# A minibinder against the Pseudomonas CdiI immunity protein domain

A loop tyrosine, met by several binder side chains at once, marks the binding site on this target, a CdiI immunity protein domain-containing protein from Pseudomonas. The binder is a helical miniprotein of 78 residues. All structures and outcomes described here are computational predictions, and none has experimental support.

Target sequence: MNKDYPKLQQFLSGYFNQDWVDEYSNADEVIANYLSEAPAETIELTKLELAKLIFANLPEPQLQNLLFLEIGCGYYYPHKWPSGTLWLNHIFRKLDKHSPNITK

Starting binder sequence: MSKKELRRLIRKDALKVAEQVAKILRREGLPDLANQALIIGEIAEMENERHRKVGRGLLFQIIEGAREKGIKIEVKIQ

In silico complex, binder last:
């Protein structure tokens, strides 16, 4: 388990597993399925960890090492996204739209 | 080559698949993607099963994404 991003790791490694491309047409479908299944509290923790990772502003090589090796994310996002940071921001926006009321 | 055959070849010898793919990608002018394929091929051969599984999945996606862009990739093991 990654010590810095445990909820993000559970999401990325669990839902973007070895065989996700056989079950889903694209990565956004995987994110949508996560949002349909996960408890709201879990989603909020994942959002906080996403913000923490995005704010860390890691250079792309270090971010890829974290996502692919340490976390074990099974989505090769560089085919569709110019950087991991842009993809992580996309995920954050998806999760934020799912739970817009929590900011109060 | 079908997706099932590609997955079978990756399971058989992920590093050899990655090496052949990297050669093709370099010829096509994609040296960064070729280097990624080799790194991921090494992940696919690690002792930890979770690393092997994620590495195989990523290697499959590198190859299929390149094929979707029109790059001809054929791999032979043995």
């Amino acid at each position: 388990m990654n010590k810095d991003y445990p909820k993000l790791q559970q999401f990325l490694s669990g839902y973007f597993n070895q065989d996700w491309v056989d079950e889903y047409s694209n990565a956004d479908e995987v994110i949508a399925n996560y949002l349909s299944e996960a408890p709201a509290e879990t989603i909020e923790l994942t959002k906080l960890e996403l913000a923490k990772l995005i704010f860390a502003n890691l250079p792309e090589p270090q971010l890829q090492n974290l996502l692919f090796l340490e976390i074990g994310c099974g989505y090769y996002y560089p085919h569709k996204w110019p950087s991991g940071t842009l993809w992580l921001n996309h995920i954050f926006r998806k999760l934020d739209k799912h739970s817009p009321n929590i900011t109060k | 080559m079908s997706k099932k055959e590609l997955r079978r070849l990756i399971r058989k010898d992920a590093l050899k698949v990655a090496e052949q793919v990297a050669k093709i990608l370099r010829r096509e002018g994609l040296p960064d993607l070729a280097n990624q394929a080799l790194i991921i091929g090494e992940i696919a051969e690690m002792e930890n099963e979770r690393h092997r599984k994620v590495g195989r999945g990523l290697l499959f996606q590198i190859i299929e994404g390149a094929r979707e862009k029109g790059i001809k990739i054929e791999v032979k093991i043995q």

The tyrosine is target Y76, in a loop running from G72 and flanked by helices bearing F68, L69 and H79. Binder helices 3 and 4 cover this surface, while helix 1 reaches target D19 and D22. Each mutant carries one substitution in the binder and is compared with the parent sequence, the best design up to that point.

## Helices 3 and 4 along the target loop

With H51Y, the modelled interface deteriorates sharply. Binder H51, in helix 4, rests against target L69 and hydrogen-bonds to its backbone, whereas the mutant cannot be placed reliably on the target. The larger ring may not fit where the imidazole does.

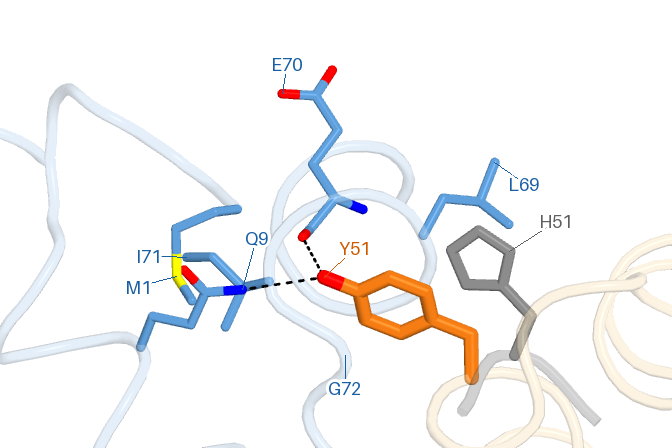
H51Y near target L69, E70, I71 and G72, with the old side chain gray, the new one orange and target residues blue. Only one of the repeated predictions is pictured each time, with dashes for its possible hydrogen bonds; the text counts only contacts that most of the models share.

K53T leaves the modelled interface essentially unchanged. Both residues lie against target Q18 from helix 4, so the length and charge of lysine seem dispensable here. The parent sequence is retained.

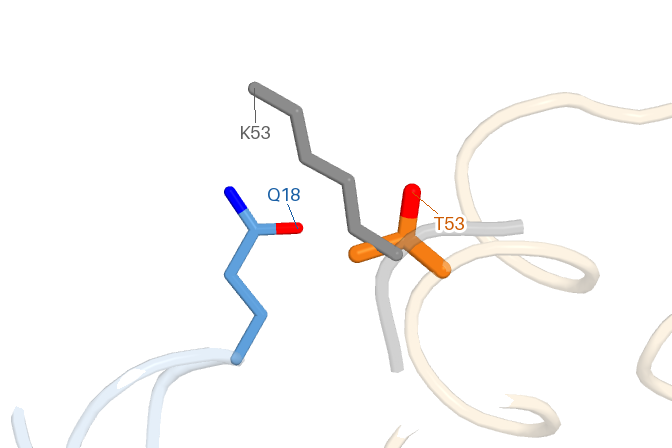
K53T beside target Q18.

Q36F causes a large deterioration. Binder Q36, in helix 3, hydrogen-bonds to target Q64 and Y76 and also leans on the tyrosine. Phenylalanine is bulkier and cannot make these bonds, which may be why no dependable binding mode emerges.

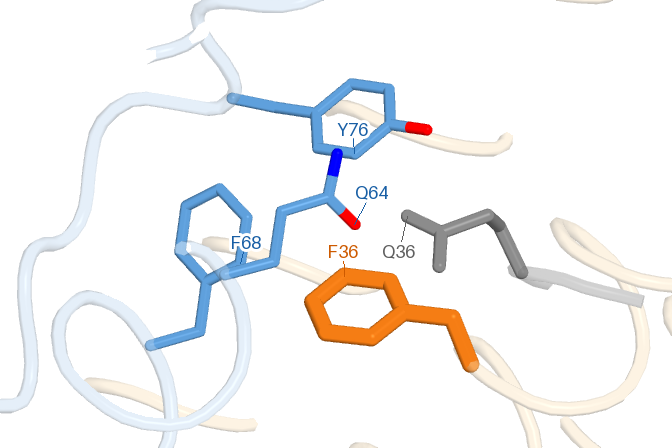
Q36F with target Q64, F68 and Y76.

The modelled interface deteriorates greatly with L58R. From helix 4, binder L58 nestles among target F68, G74, Y75 and Y76. Arginine would bring a long, charged side chain into this largely aromatic hollow, and the mutant's placement becomes uncertain.

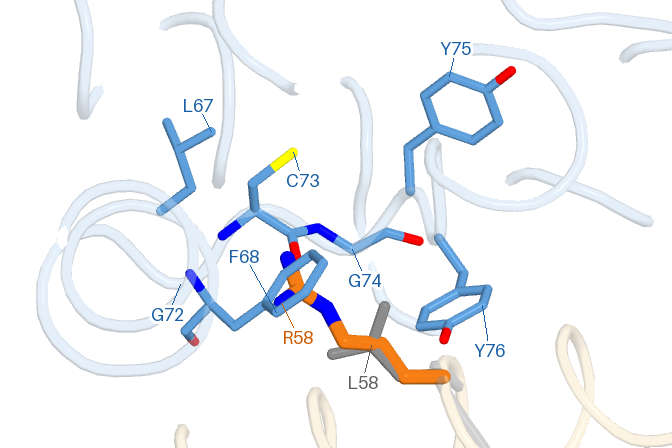
L58R, laid onto the parent's pose, with target F68, G74, Y75 and Y76.

For H51T, the modelled interface deteriorates. Threonine keeps no consistent contact with the target, giving up both the histidine's hydrogen bond and its packing at target L69. It is probably too short to span the gap.

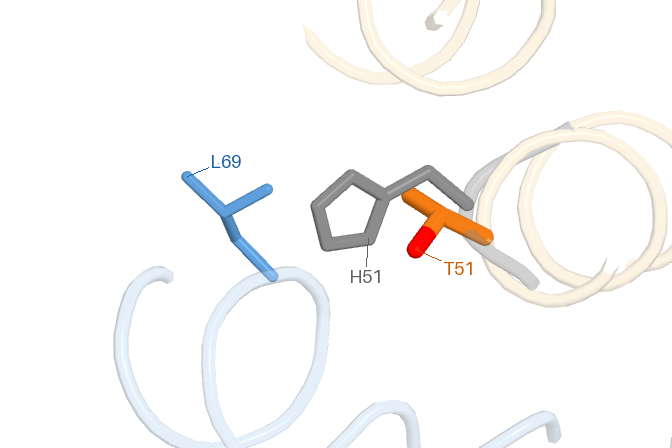
H51T opposite target L69.

With E42K, the modelled interface improves greatly. Neither residue at this helix 3 position touches the target consistently, so direct contacts do not explain the gain. The charge reversal might suit the target's net negative charge or alter interactions within the binder. E42K joins the parent sequence.

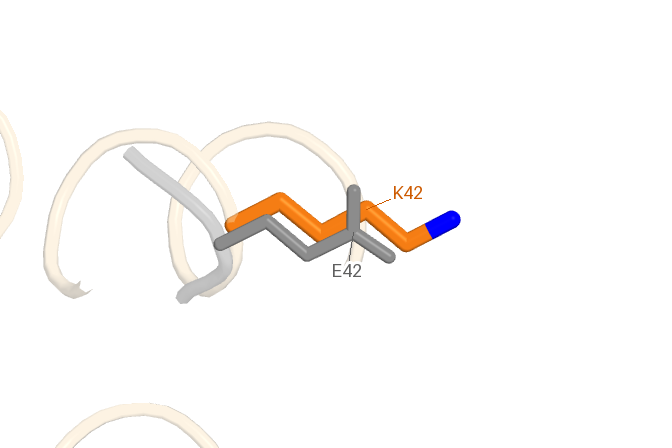
E42K, with no target residue close enough to be drawn.

L58V brings a marked deterioration. Valine still meets target F68, G74 and Y76 but loses Y75, and a new contact between binder I40 and target F68 does not compensate. Hydrophobicity alone appears insufficient without the reach of leucine.

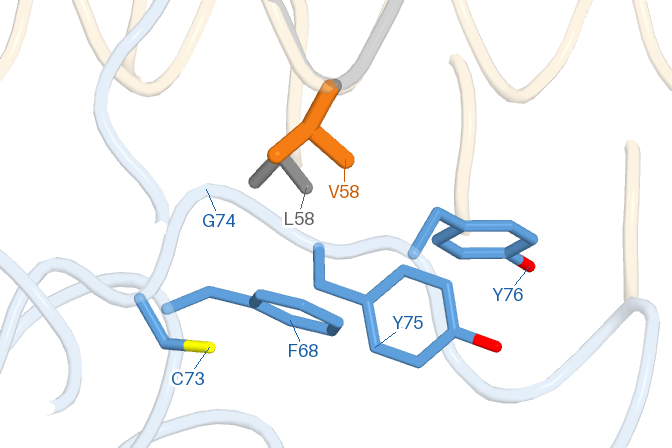
L58V among target F68, G74, Y75 and Y76.

## The edges of the site

The modelled interface deteriorates with K69I. Binder K69, in helix 4, only grazes target H79, and isoleucine makes no lasting contact. So faint a contact hardly explains the result; a β-branched hydrophobic residue may also suit this helical position less well.

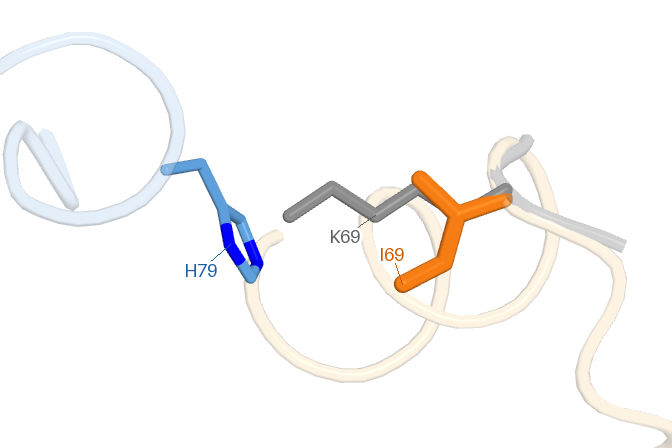
K69I near target H79.

Under R7F, the modelled interface deteriorates substantially. In the parent sequence, R7 of helix 1 forms a salt bridge with target D22. Phenylalanine cannot pair with a carboxylate and merely brushes target V21, suggesting that the charge pair matters.

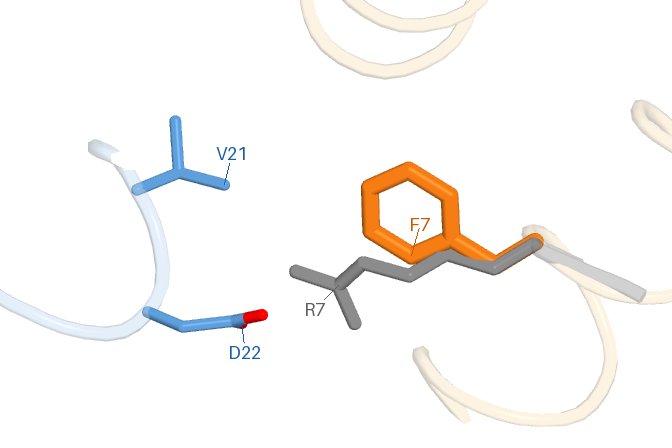
R7F with target V21 and D22.

H51K improves the modelled interface. Lysine touches target L69 and E70 only lightly, in place of the histidine's hydrogen bond and packing. Elsewhere, binder I40 gains contact with target F68, binder R50 loses its bond to the target I71 backbone, and binder F60 leaves target V21. These changes offer no clear explanation, although a flexible, positive side chain near acidic E70 is plausibly favorable. The parent sequence becomes E42K/H51K.

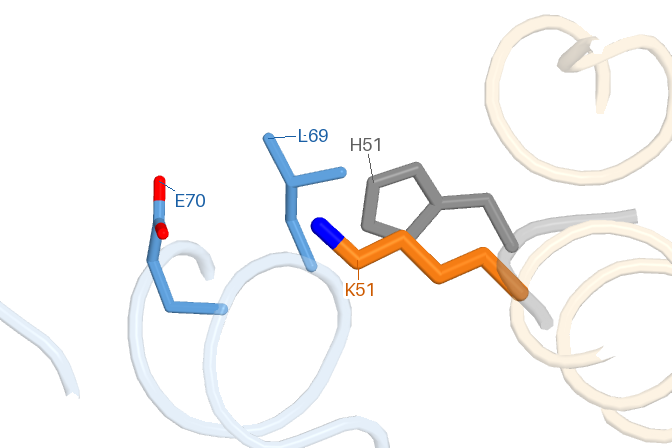
H51K beside target L69 and E70.

## The surface around target Y76 and H79

A66Y makes the modelled interface deteriorate considerably. Alanine, in helix 4, scarcely reaches target H79, whereas tyrosine sits against it. However, binder L33 loses contact with target Y76 and H79, and binder Q36 no longer leans on Y76. The added ring seems to displace more useful packing than it supplies.

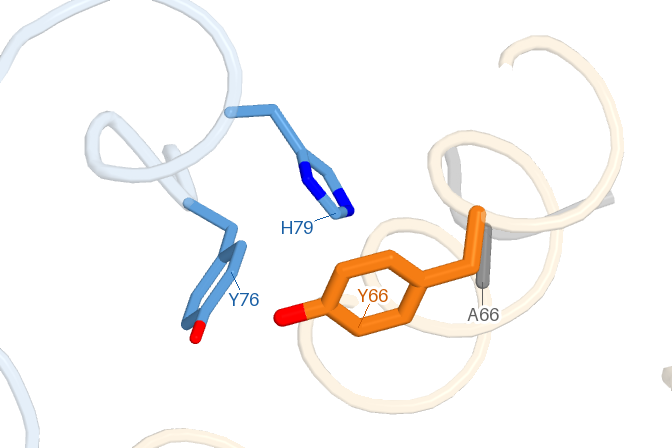
A66Y with target Y76 and H79.

A large deterioration follows L33Q. Leucine, in helix 3, covers target Y76 and H79, while glutamine only skims them. Binder I40 shifts from target F68 to Y76, and binder F60 regains target V21. A polar amide is probably a poor partner for these two rings.

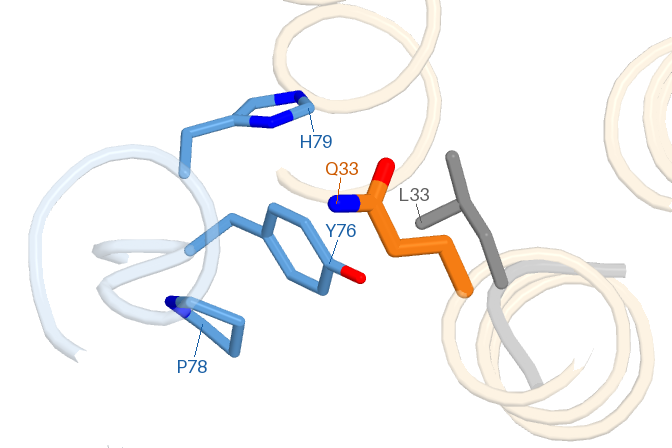
L33Q facing target Y76, P78 and H79.

## The flanks and center of the target loop

With K51G, the modelled interface deteriorates severely. The lysine's contacts with target L69 and E70 are light, yet the glycine mutant has no well-defined position on the target. Glycine removes both reach and charge, and may also loosen helix 4.

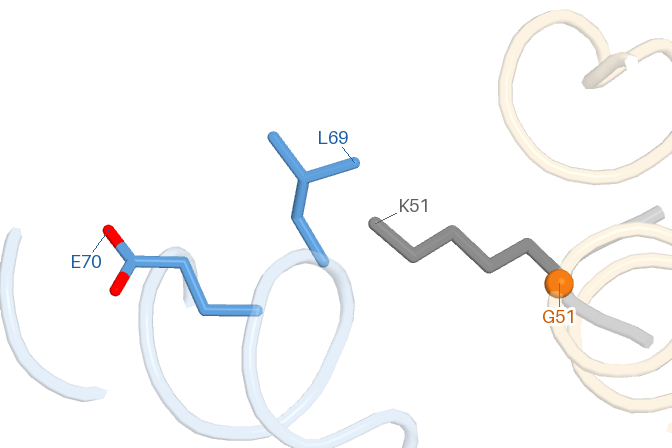
K51G opposite target L69 and E70.

The modelled interface holds about level with L33I, and the parent sequence stays. Isoleucine meets target Y76 and H79 more lightly than leucine, while binder Q36 gains packing against target Q64 and binder I40 against target Y76. Glutamine's contacts at position 33 are similarly light, so retained hydrophobic bulk is the likelier reason for this tolerance.

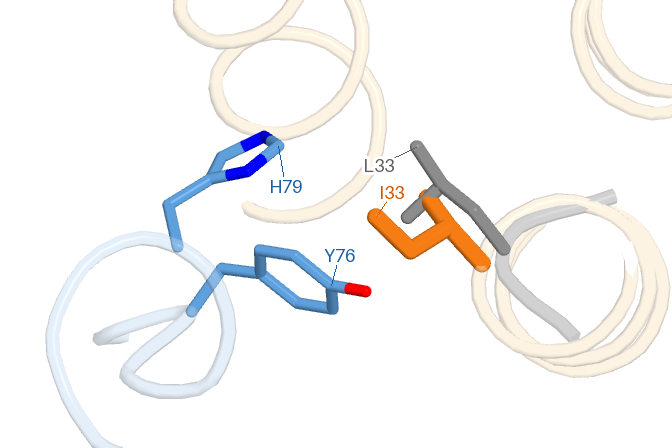
L33I facing target Y76 and H79.

L58E produces a steep deterioration. Leucine's contacts with target F68, G74, Y75 and Y76 give way to a complex that cannot be predicted with confidence. Burying a carboxylate there would be costly, and together with arginine and valine, this points to a need for both nonpolar character and sufficient length.

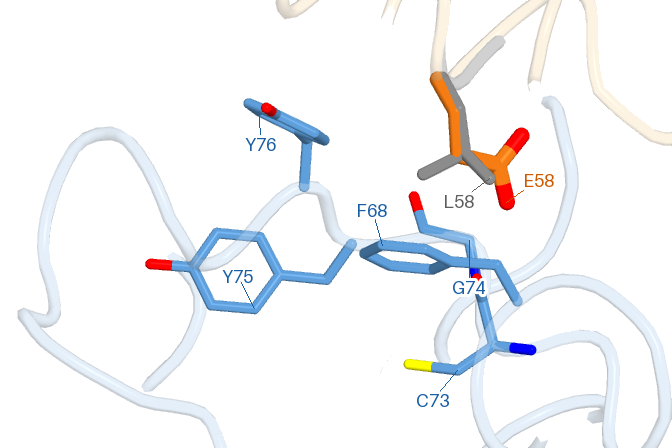
L58E, laid onto the parent's pose, with target F68, G74, Y75 and Y76.

For Q61F, the modelled interface deteriorates drastically. Binder Q61, in helix 4, lies against target W20, V21 and Y76, hydrogen-bonds to the backbone of target G74 and Y76, and bonds through its own backbone to target H79. The mutant finds no convincing placement. Despite the aromatic surroundings, the loop backbone appears to need a polar partner, and the ring may also be too bulky.

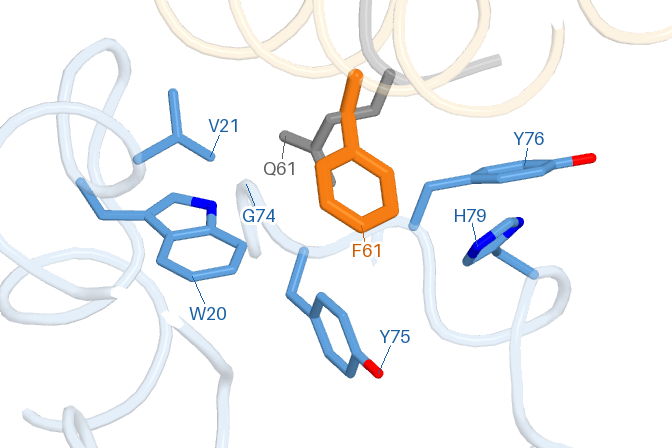
Q61F among target W20, V21, G74, Y76 and H79.

Q36N makes little difference to the modelled interface and is not carried forward. Asparagine keeps the hydrogen bond and packing with target Y76 and adds a bond to target Q64 that the current parent lacks; binder F60 also regains target V21. Set against phenylalanine, this suggests that the amide matters more than its exact reach.

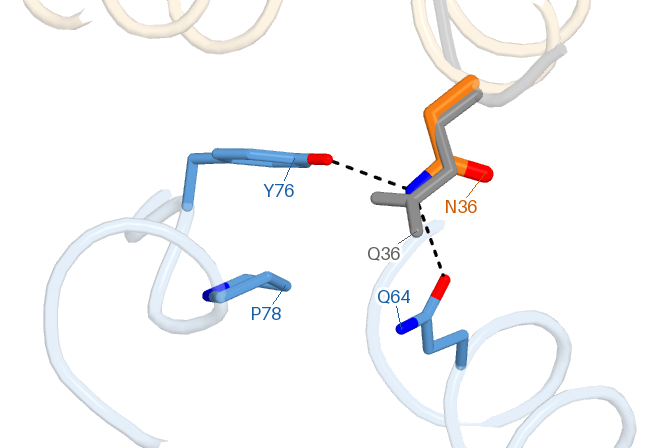
Q36N with target Q64, Y76 and P78.

The modelled interface deteriorates strongly with L33T. Threonine loses leucine's contact with target H79 and retains only a faint one with Y76. Binder I62 loses its backbone hydrogen bond to target H79, and binder I40 moves from target F68 to Y76. Since isoleucine is tolerated, small size and polarity are likelier causes than β-branching.

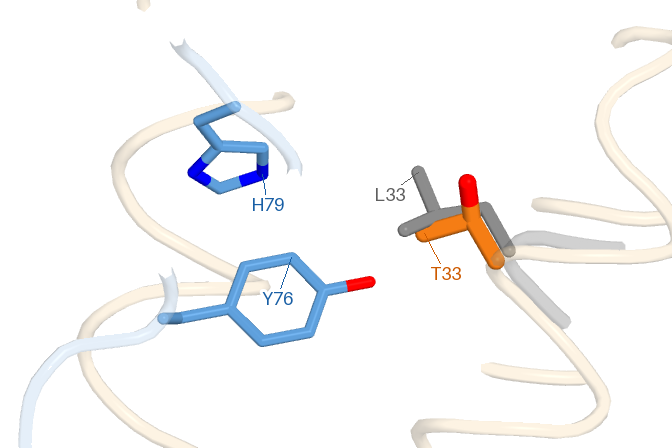
L33T facing target Y76 and H79.

## The complete interface

The best design overall is E42K/H51K. Its modelled interface is greatly improved over that of the starting binder and is predicted with confidence.

Final binder sequence: MSKKELRRLIRKDALKVAEQVAKILRREGLPDLANQALIIGKIAEMENERKRKVGRGLLFQIIEGAREKGIKIEVKIQ

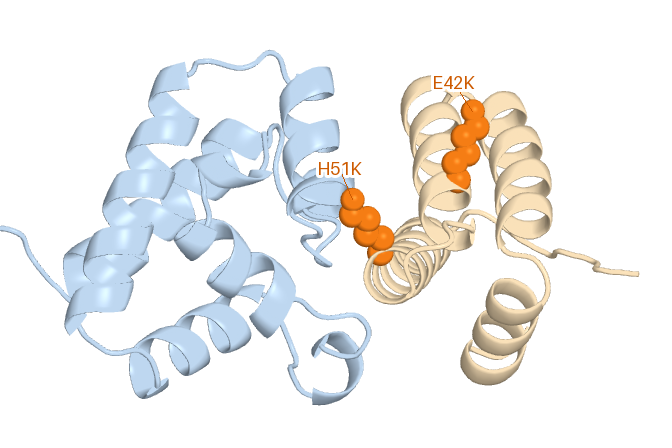
The final complex, with the target pale blue, the binder pale orange and the side chains that differ from the start shown as orange spheres.

## What the target asks of a binder

The predictions favor a closely fitted center around target Y76. Binder position 58 calls for leucine in the hollow formed by target F68, G74, Y75 and Y76, and position 61 for glutamine bonded to the loop backbone. Position 33 suits leucine or isoleucine facing target Y76 and H79, and position 36 an amide, either glutamine or asparagine. Binder I40, I43, M46, V54 and I62 add nonpolar contacts, and R50 bonds to target S13, though none of these is varied.

Around this center, the predictions favor positive residues: arginine at binder position 7 for target D22, lysine at 51 near target E70, and lysine at 42 and 69 despite little or no direct contact. Position 53 accepts threonine as readily as lysine.

They disfavor aromatic replacements at binder positions 7, 36, 51, 61 and 66, charged or shorter side chains at 58, polar ones at 33, and very small ones at 51. An added contact is worth little in these models if it disturbs the packing around target Y76.